# Fitting a minibinder to the strands and helices of RsfS

A tryptophan sits on a strand of the ribosomal silencing factor RsfS from Chloroflexota, amid aromatic, aliphatic and charged side chains. Our 88-residue minibinder faces this site.

Target sequence: MSTIKNYTERIEEGAKLAFDRAEEMQAQSIGHYVLTEEPKFADHFIILTVDSPRLMRAVSEEIKNALKKIQLNIHHEEGDRSSGWVLLDYGDLIIHVFAEEYREFYEIDSLLKDKGDLRGFIP

Starting design: STEEKIYRAAEEVMRLAGATEEERRAIIETVERVIEAVKDDPDLMRAFARLLQNAVVNPAARYFVLKILKAGDSQFVVDLLKRMARNQ

Here is the predicted structure of the unmutated complex.
Amino acid sequence: MSTIKNYTERIEEGAKLAFDRAEEMQAQSIGHYVLTEEPKFADHFIILTVDSPRLMRAVSEEIKNALKKIQLNIHHEEGDRSSGWVLLDYGDLIIHVFAEEYREFYEIDSLLKDKGDLRGFIP
Amino acid sequence: STEEKIYRAAEEVMRLAGATEEERRAIIETVERVIEAVKDDPDLMRAFARLLQNAVVNPAARYFVLKILKAGDSQFVVDLLKRMARNQ
Repeated sequence: MSTIKNYTERIEEGAKLAFDRAEEMQAQSIGHYVLTEEPKFADHFIILTVDSPRLMRAVSEEIKNALKKIQLNIHHEEGDRSSGWVLLDYGDLIIHVFAEEYREFYEIDSLLKDKGDLRGFIP
Repeated sequence: STEEKIYRAAEEVMRLAGATEEERRAIIETVERVIEAVKDDPDLMRAFARLLQNAVVNPAARYFVLKILKAGDSQFVVDLLKRMARNQ
């Protein structure tokens, strides 16, 4: 039980930590979704909006640093300097850092709400 | 045709990502399932072309879309397309 609890608990802790750090850094529209509909390719989504490339970089780096401290190492990071979208892939946790236009384009919040539960949200 | 645009964009996405032969097979299989699910709805077909074309130019979109397609989750894609089509 301890090994499975530690991994699942670490992912859940990581999602909450990412959510809290985004709030502390004043990112906007911060959502935590937990997917329940099968089939699924991840369990947790953190979605947040930033209003500048500087904040996008800062929030992304802070989240990575914080998650590393709880032994949650990133699987993959993607996004270019001017793309307006950074994706942090931790396997069962995926974090999207968006400029508003990309978040609106995909309507990702509505989709994730239909496939799971909204665990927390900050406007 | 829109279907031709979809396959062209999917090929470009896979080329840019350096997909292996096995990954390409899985991705195309999922693309085919999405097309079969939405082929009678021109708005959804156009949304699929847009989704893949955005993945050609945006690395985060590319990674995300490929992760879904490699996982074989065609229903996630169909549901996403329905939202995209409603918002144009």

Every structure and effect described here comes from computer prediction, and none has been measured. Each step makes a mutation in the binder and compares it with the working design, the best so far.

## Helices 4 and 5 at the aromatic patch

What is the binding verdict on M84V?

Result: favorable, with stronger binding predicted. Valine in helix 5 meets the target's F105 and Y106, as methionine did. Nearby, binder R86 gains a salt bridge to target E107, and binder N87 a hydrogen bond to the F105 backbone. The shorter side chain may let the helix settle closer. M84V joins the working design.

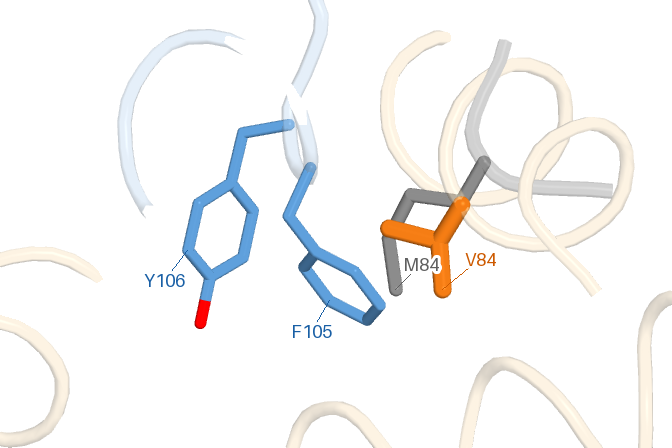
M84V beside target F105 and Y106, with the old side chain gray, the new one orange and target residues blue. Dashes in these pictures mark polar contacts in a single prediction; some don't hold up in repeat predictions, and the text doesn't count them.

Is F64H a poorer binder than the working design?

Result: yes, predicted to be far poorer. From helix 4, phenylalanine reaches the target's F41, F45, W85, L87, H96 and I108. Histidine keeps only W85 and H96. A smaller, polar ring probably suits this largely hydrophobic pocket badly, and F64 stays.

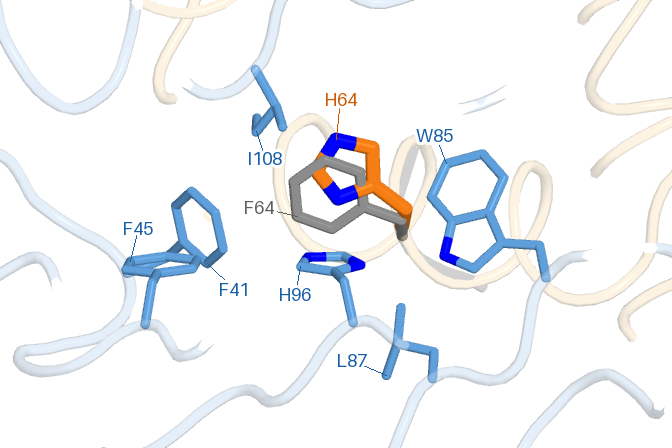
F64H with target F41, F45, W85, L87, H96 and I108.

Should we worry about A61L?

Result: no, it is expected to enhance binding. Alanine in helix 4 touches only the target's W85, while leucine spans W85 and Y106, plausibly filling a gap between the rings. Binder N54 also gains a hydrogen bond to Y106, although binder F64 loses W85 and I108. We carry A61L forward.

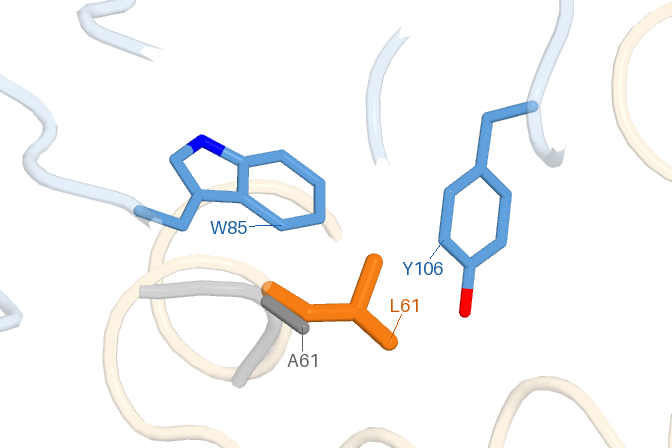
A61L with target W85 and Y106.

Does A60L gain affinity?

Result: no, predicted affinity falls sharply. Alanine, next door in helix 4, rests against the target's W85. Leucine adds E78, V86 and L87, but binder L61 loses W85 and binder N54 loses its bond to Y106. The extra bulk seems to push the binder out of position, so we keep alanine.

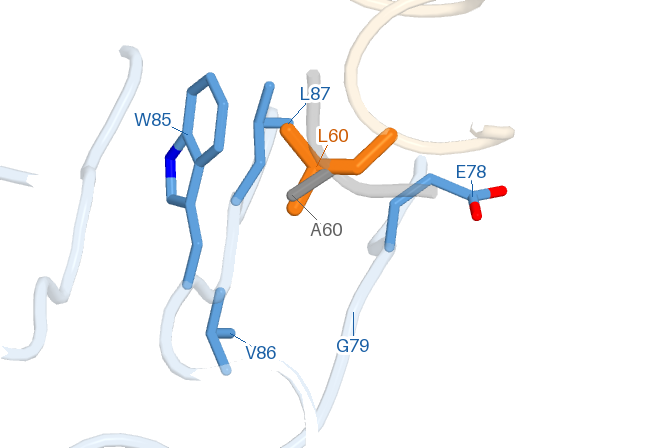
A60L with target E78, G79, W85, V86 and L87.

## The outer scaffold, the pocket and its rim

Up, down or flat: where does A10L take binding?

Result: flat, in the prediction. Neither alanine nor leucine at this helix 1 position has a steady contact with the target, and we keep A10.

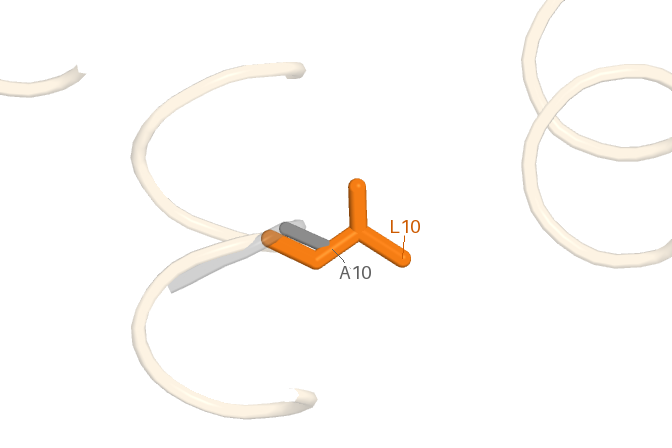
A10L, with no target residue near enough to draw.

What is the verdict on F64L?

Result: unfavorable, with weaker binding predicted. Leucine keeps the target's F41 and H96 and picks up W85, but loses F45 and L87. It is hydrophobic, yet apparently lacks the ring's reach across the pocket. F64 remains.

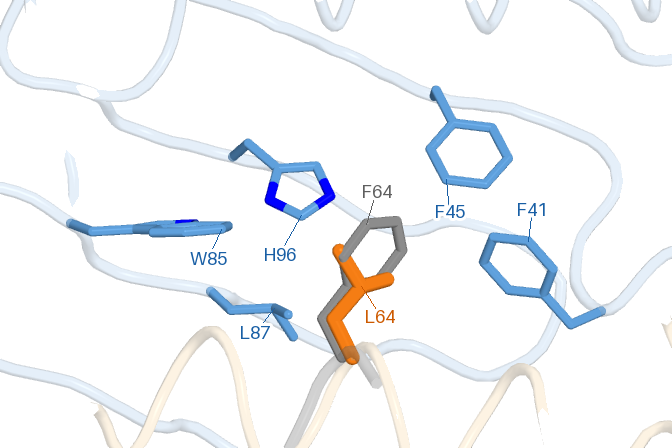
F64L with target F41, F45, W85, L87 and H96.

Does L51Y make a poorer binder?

Result: yes, a much poorer one in the model. Leucine in helix 3 now only grazes the target's Y106. Tyrosine presses against it, and binder N54 loses its hydrogen bond to that residue. Crowding is a possible cause, and we leave L51 alone.

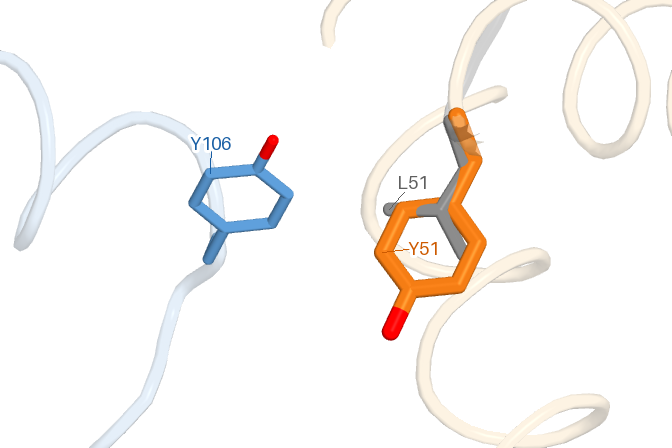
L51Y beside target Y106.

Is R83K cause for concern?

Result: yes, binding is predicted to worsen. Lysine in helix 5 preserves arginine's salt bridge to the target's D114, its hydrogen bond to the S110 side chain and its contact with E107. It loses Y106, L111 and the bond to the S110 backbone. Arginine's broad, flat tip evidently offers more than charge, so R83 stays.

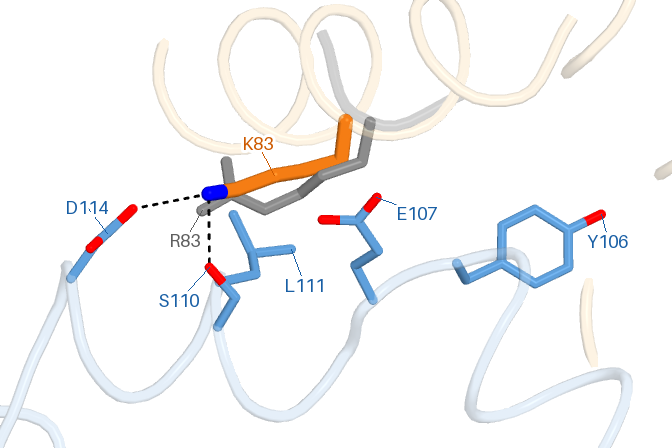
R83K with target Y106, E107, S110, L111 and D114.

Does F64T raise affinity?

Result: no, it lowers predicted affinity. Threonine loses the target's F41 and F45 and merely brushes W85, L87 and H96, presumably leaving the pocket underfilled. The contacts do not explain why histidine, tried on an earlier design, costs more. We retain phenylalanine.

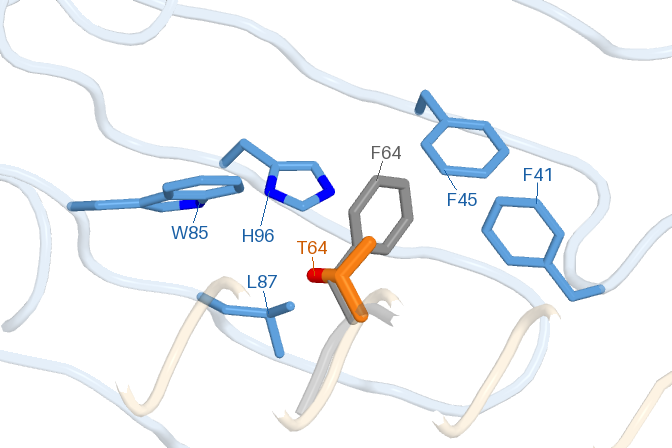
F64T with target F41, F45, W85, L87 and H96.

Does N54Y send binding up, down or nowhere?

Result: predicted binding stays about level. Asparagine in helix 3 hydrogen-bonds to the target's Y106, whereas tyrosine lies against F105. One interaction may offset the other, or neither may matter much. N54 stays.

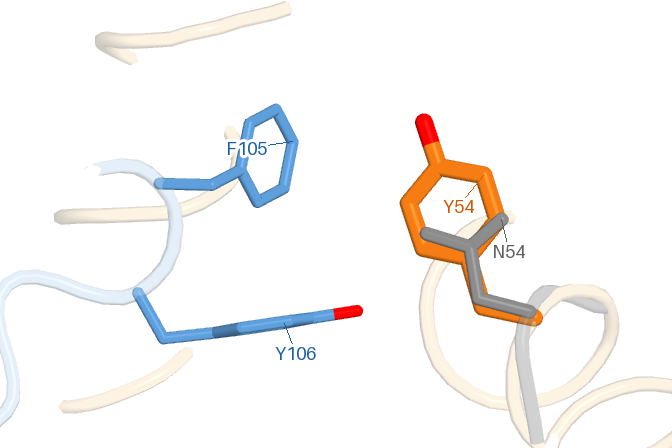
N54Y with target F105 and Y106.

What is the verdict on L61P?

Result: strongly unfavorable for predicted binding. Proline still touches the target's W85 but gives up Y106, undoing the span that leucine provides. Its rigid ring and missing backbone NH may also disturb helix 4. We keep L61.

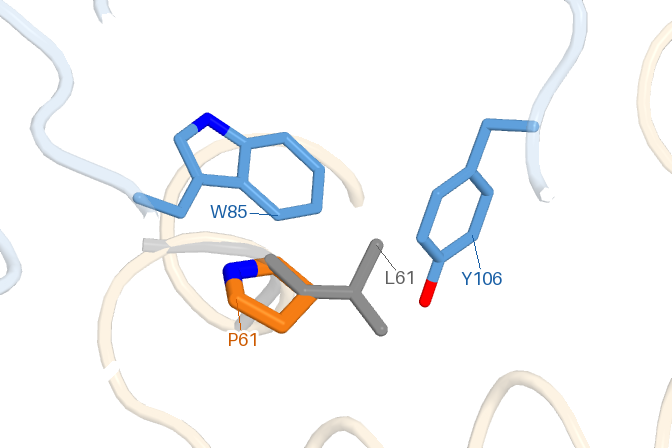
L61P with target W85 and Y106.

Is D79G a poorer binder?

Result: no, it is modelled as about equivalent. Aspartate in helix 5 forms a salt bridge with the target's K115, and glycine leaves only a faint contact with L111. Water may compete well with this charge pair, making it cheap to lose. With no gain, D79 stays.

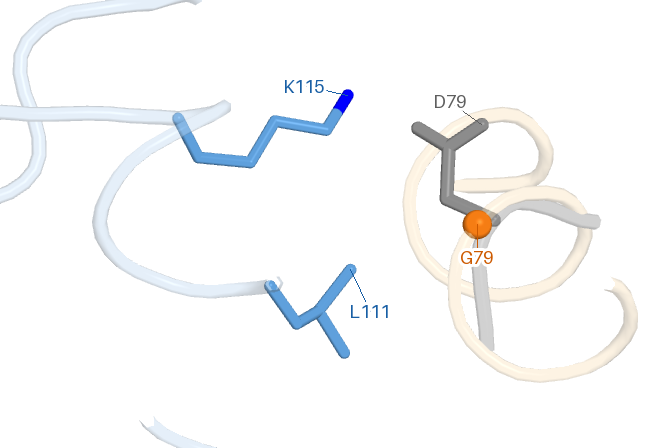
D79G with target L111 and K115.

Should I28T make us uneasy?

Result: no, it seems to leave predicted binding alone. Threonine is more polar than isoleucine, but neither makes lasting contact with the target from helix 2. The mutation is set aside.

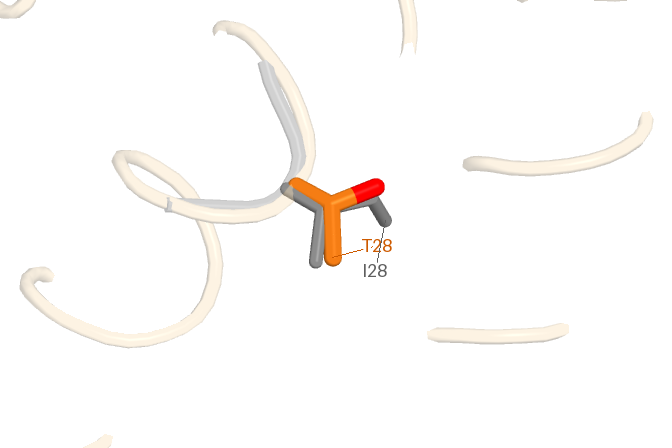
I28T, with no target residue close enough to show.

Does A60N improve affinity?

Result: no, the model shows a large loss. Alanine simply touches the target's W85, while asparagine hydrogen-bonds to the backbone of both E78 and W85. Meanwhile binder Y63 loses E78, and binder N54 again loses Y106. Since leucine also does badly here, the likely problem is size. A60 remains.

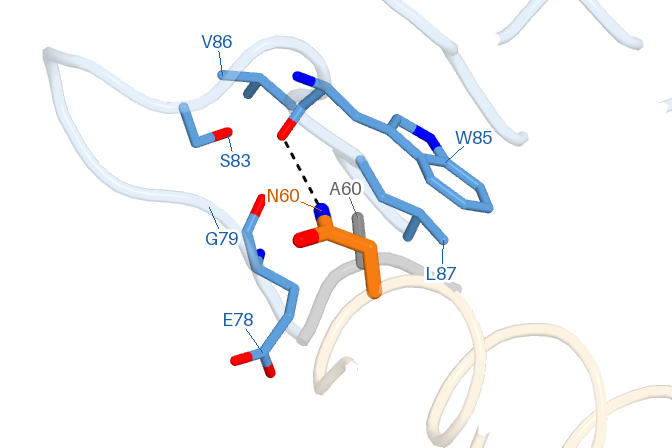
A60N with target E78, G79, S83, W85, V86 and L87.

## Around the target's F105 and Y106

Up, down or flat for N54H?

Result: flat, as computed. Histidine keeps asparagine's hydrogen bond to the target's Y106 and adds contact with F105. The addition brings no clear benefit, so we stay with N54.

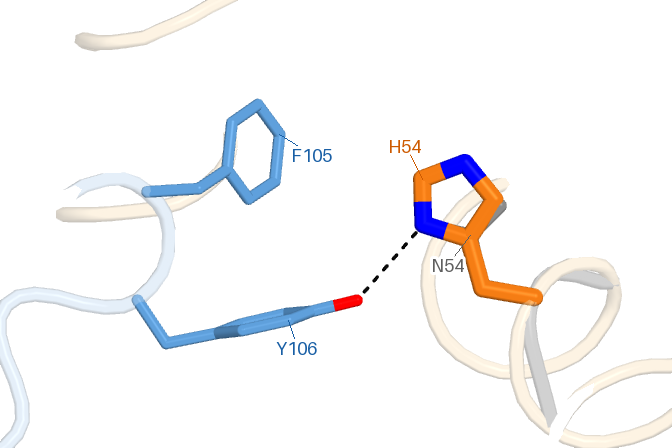
N54H with target F105 and Y106.

What is the verdict on R50T?

Result: favorable, with tighter binding predicted. Arginine in helix 3 leans on the target's F105, whereas threonine makes no steady contact. The contacts do not explain the gain, though confining a long, charged side chain there may have carried a cost. R50T enters the working design.

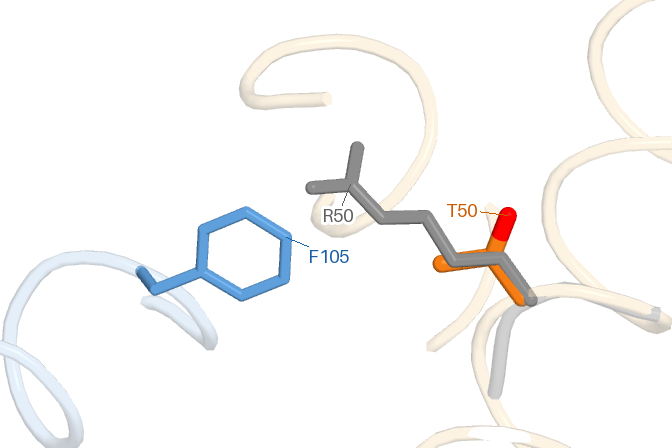
R50T near target F105.

Is L80A a poorer binder?

Result: yes, predicted to be far poorer. Leucine in helix 5 nestles against the target's Y106 and L111. Alanine loses Y106 and scarcely reaches L111, probably leaving a cavity in the hydrophobic contact. L80 stays.

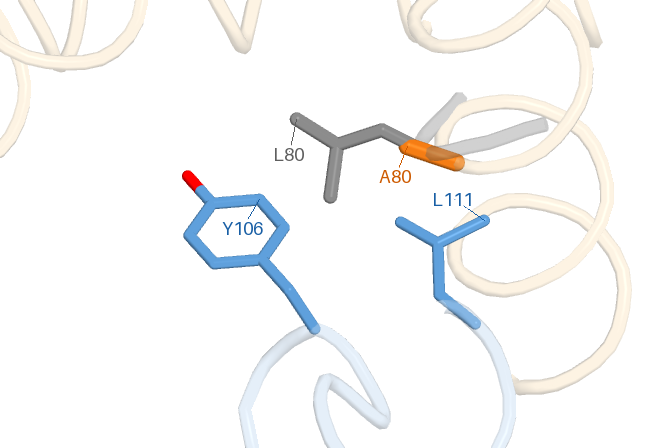
L80A with target Y106 and L111.

With T50 now in place, should we worry about N54H?

Result: no, predicted binding is again about the same. Histidine preserves the hydrogen bond to the target's Y106 and adds F105, just as before. We keep asparagine.

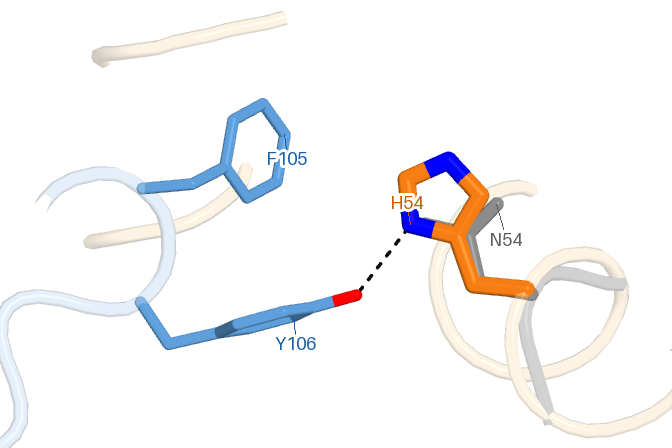
N54H in the design carrying T50, with target F105 and Y106.

## What the site asks of a binder

The best design carries R50T/A61L/M84V. It is predicted to bind far better than the start, and its interface is modelled with confidence.

Final design: STEEKIYRAAEEVMRLAGATEEERRAIIETVERVIEAVKDDPDLMRAFATLLQNAVVNPALRYFVLKILKAGDSQFVVDLLKRVARNQ

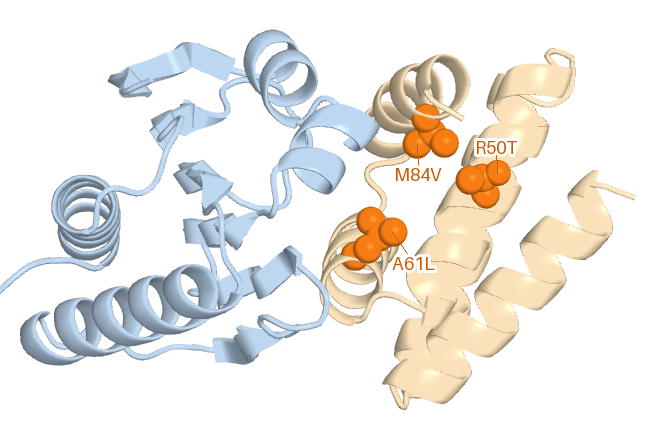
The final complex, with the target pale blue, the binder pale orange and side chains that differ from the start as orange spheres.

The predictions favor a closely fitted hydrophobic core on binder helices 4 and 5. That means phenylalanine at 64 for the target's F41, F45, L87 and H96, leucine at 61 between W85 and Y106, leucine at 80 against Y106 and L111, and compact valine at 84 beside F105 and Y106.

At the rim, they favor arginine at 83, facing the target's S110 and D114, and threonine over arginine at 50. Binder positions 54 and 79 tolerate the changes tried, as do the more distant 10 and 28. Binder Y63 and K67 engage the target's D89, and binder F76 meets its F41 and L111, but their importance is untested.

The changes to avoid, by these predictions, are anything larger than alanine at 60, tyrosine at 51, proline at 61, lysine at 83, and smaller or more polar side chains at 64 and 80. Added contacts appear to help only where the site has room for them.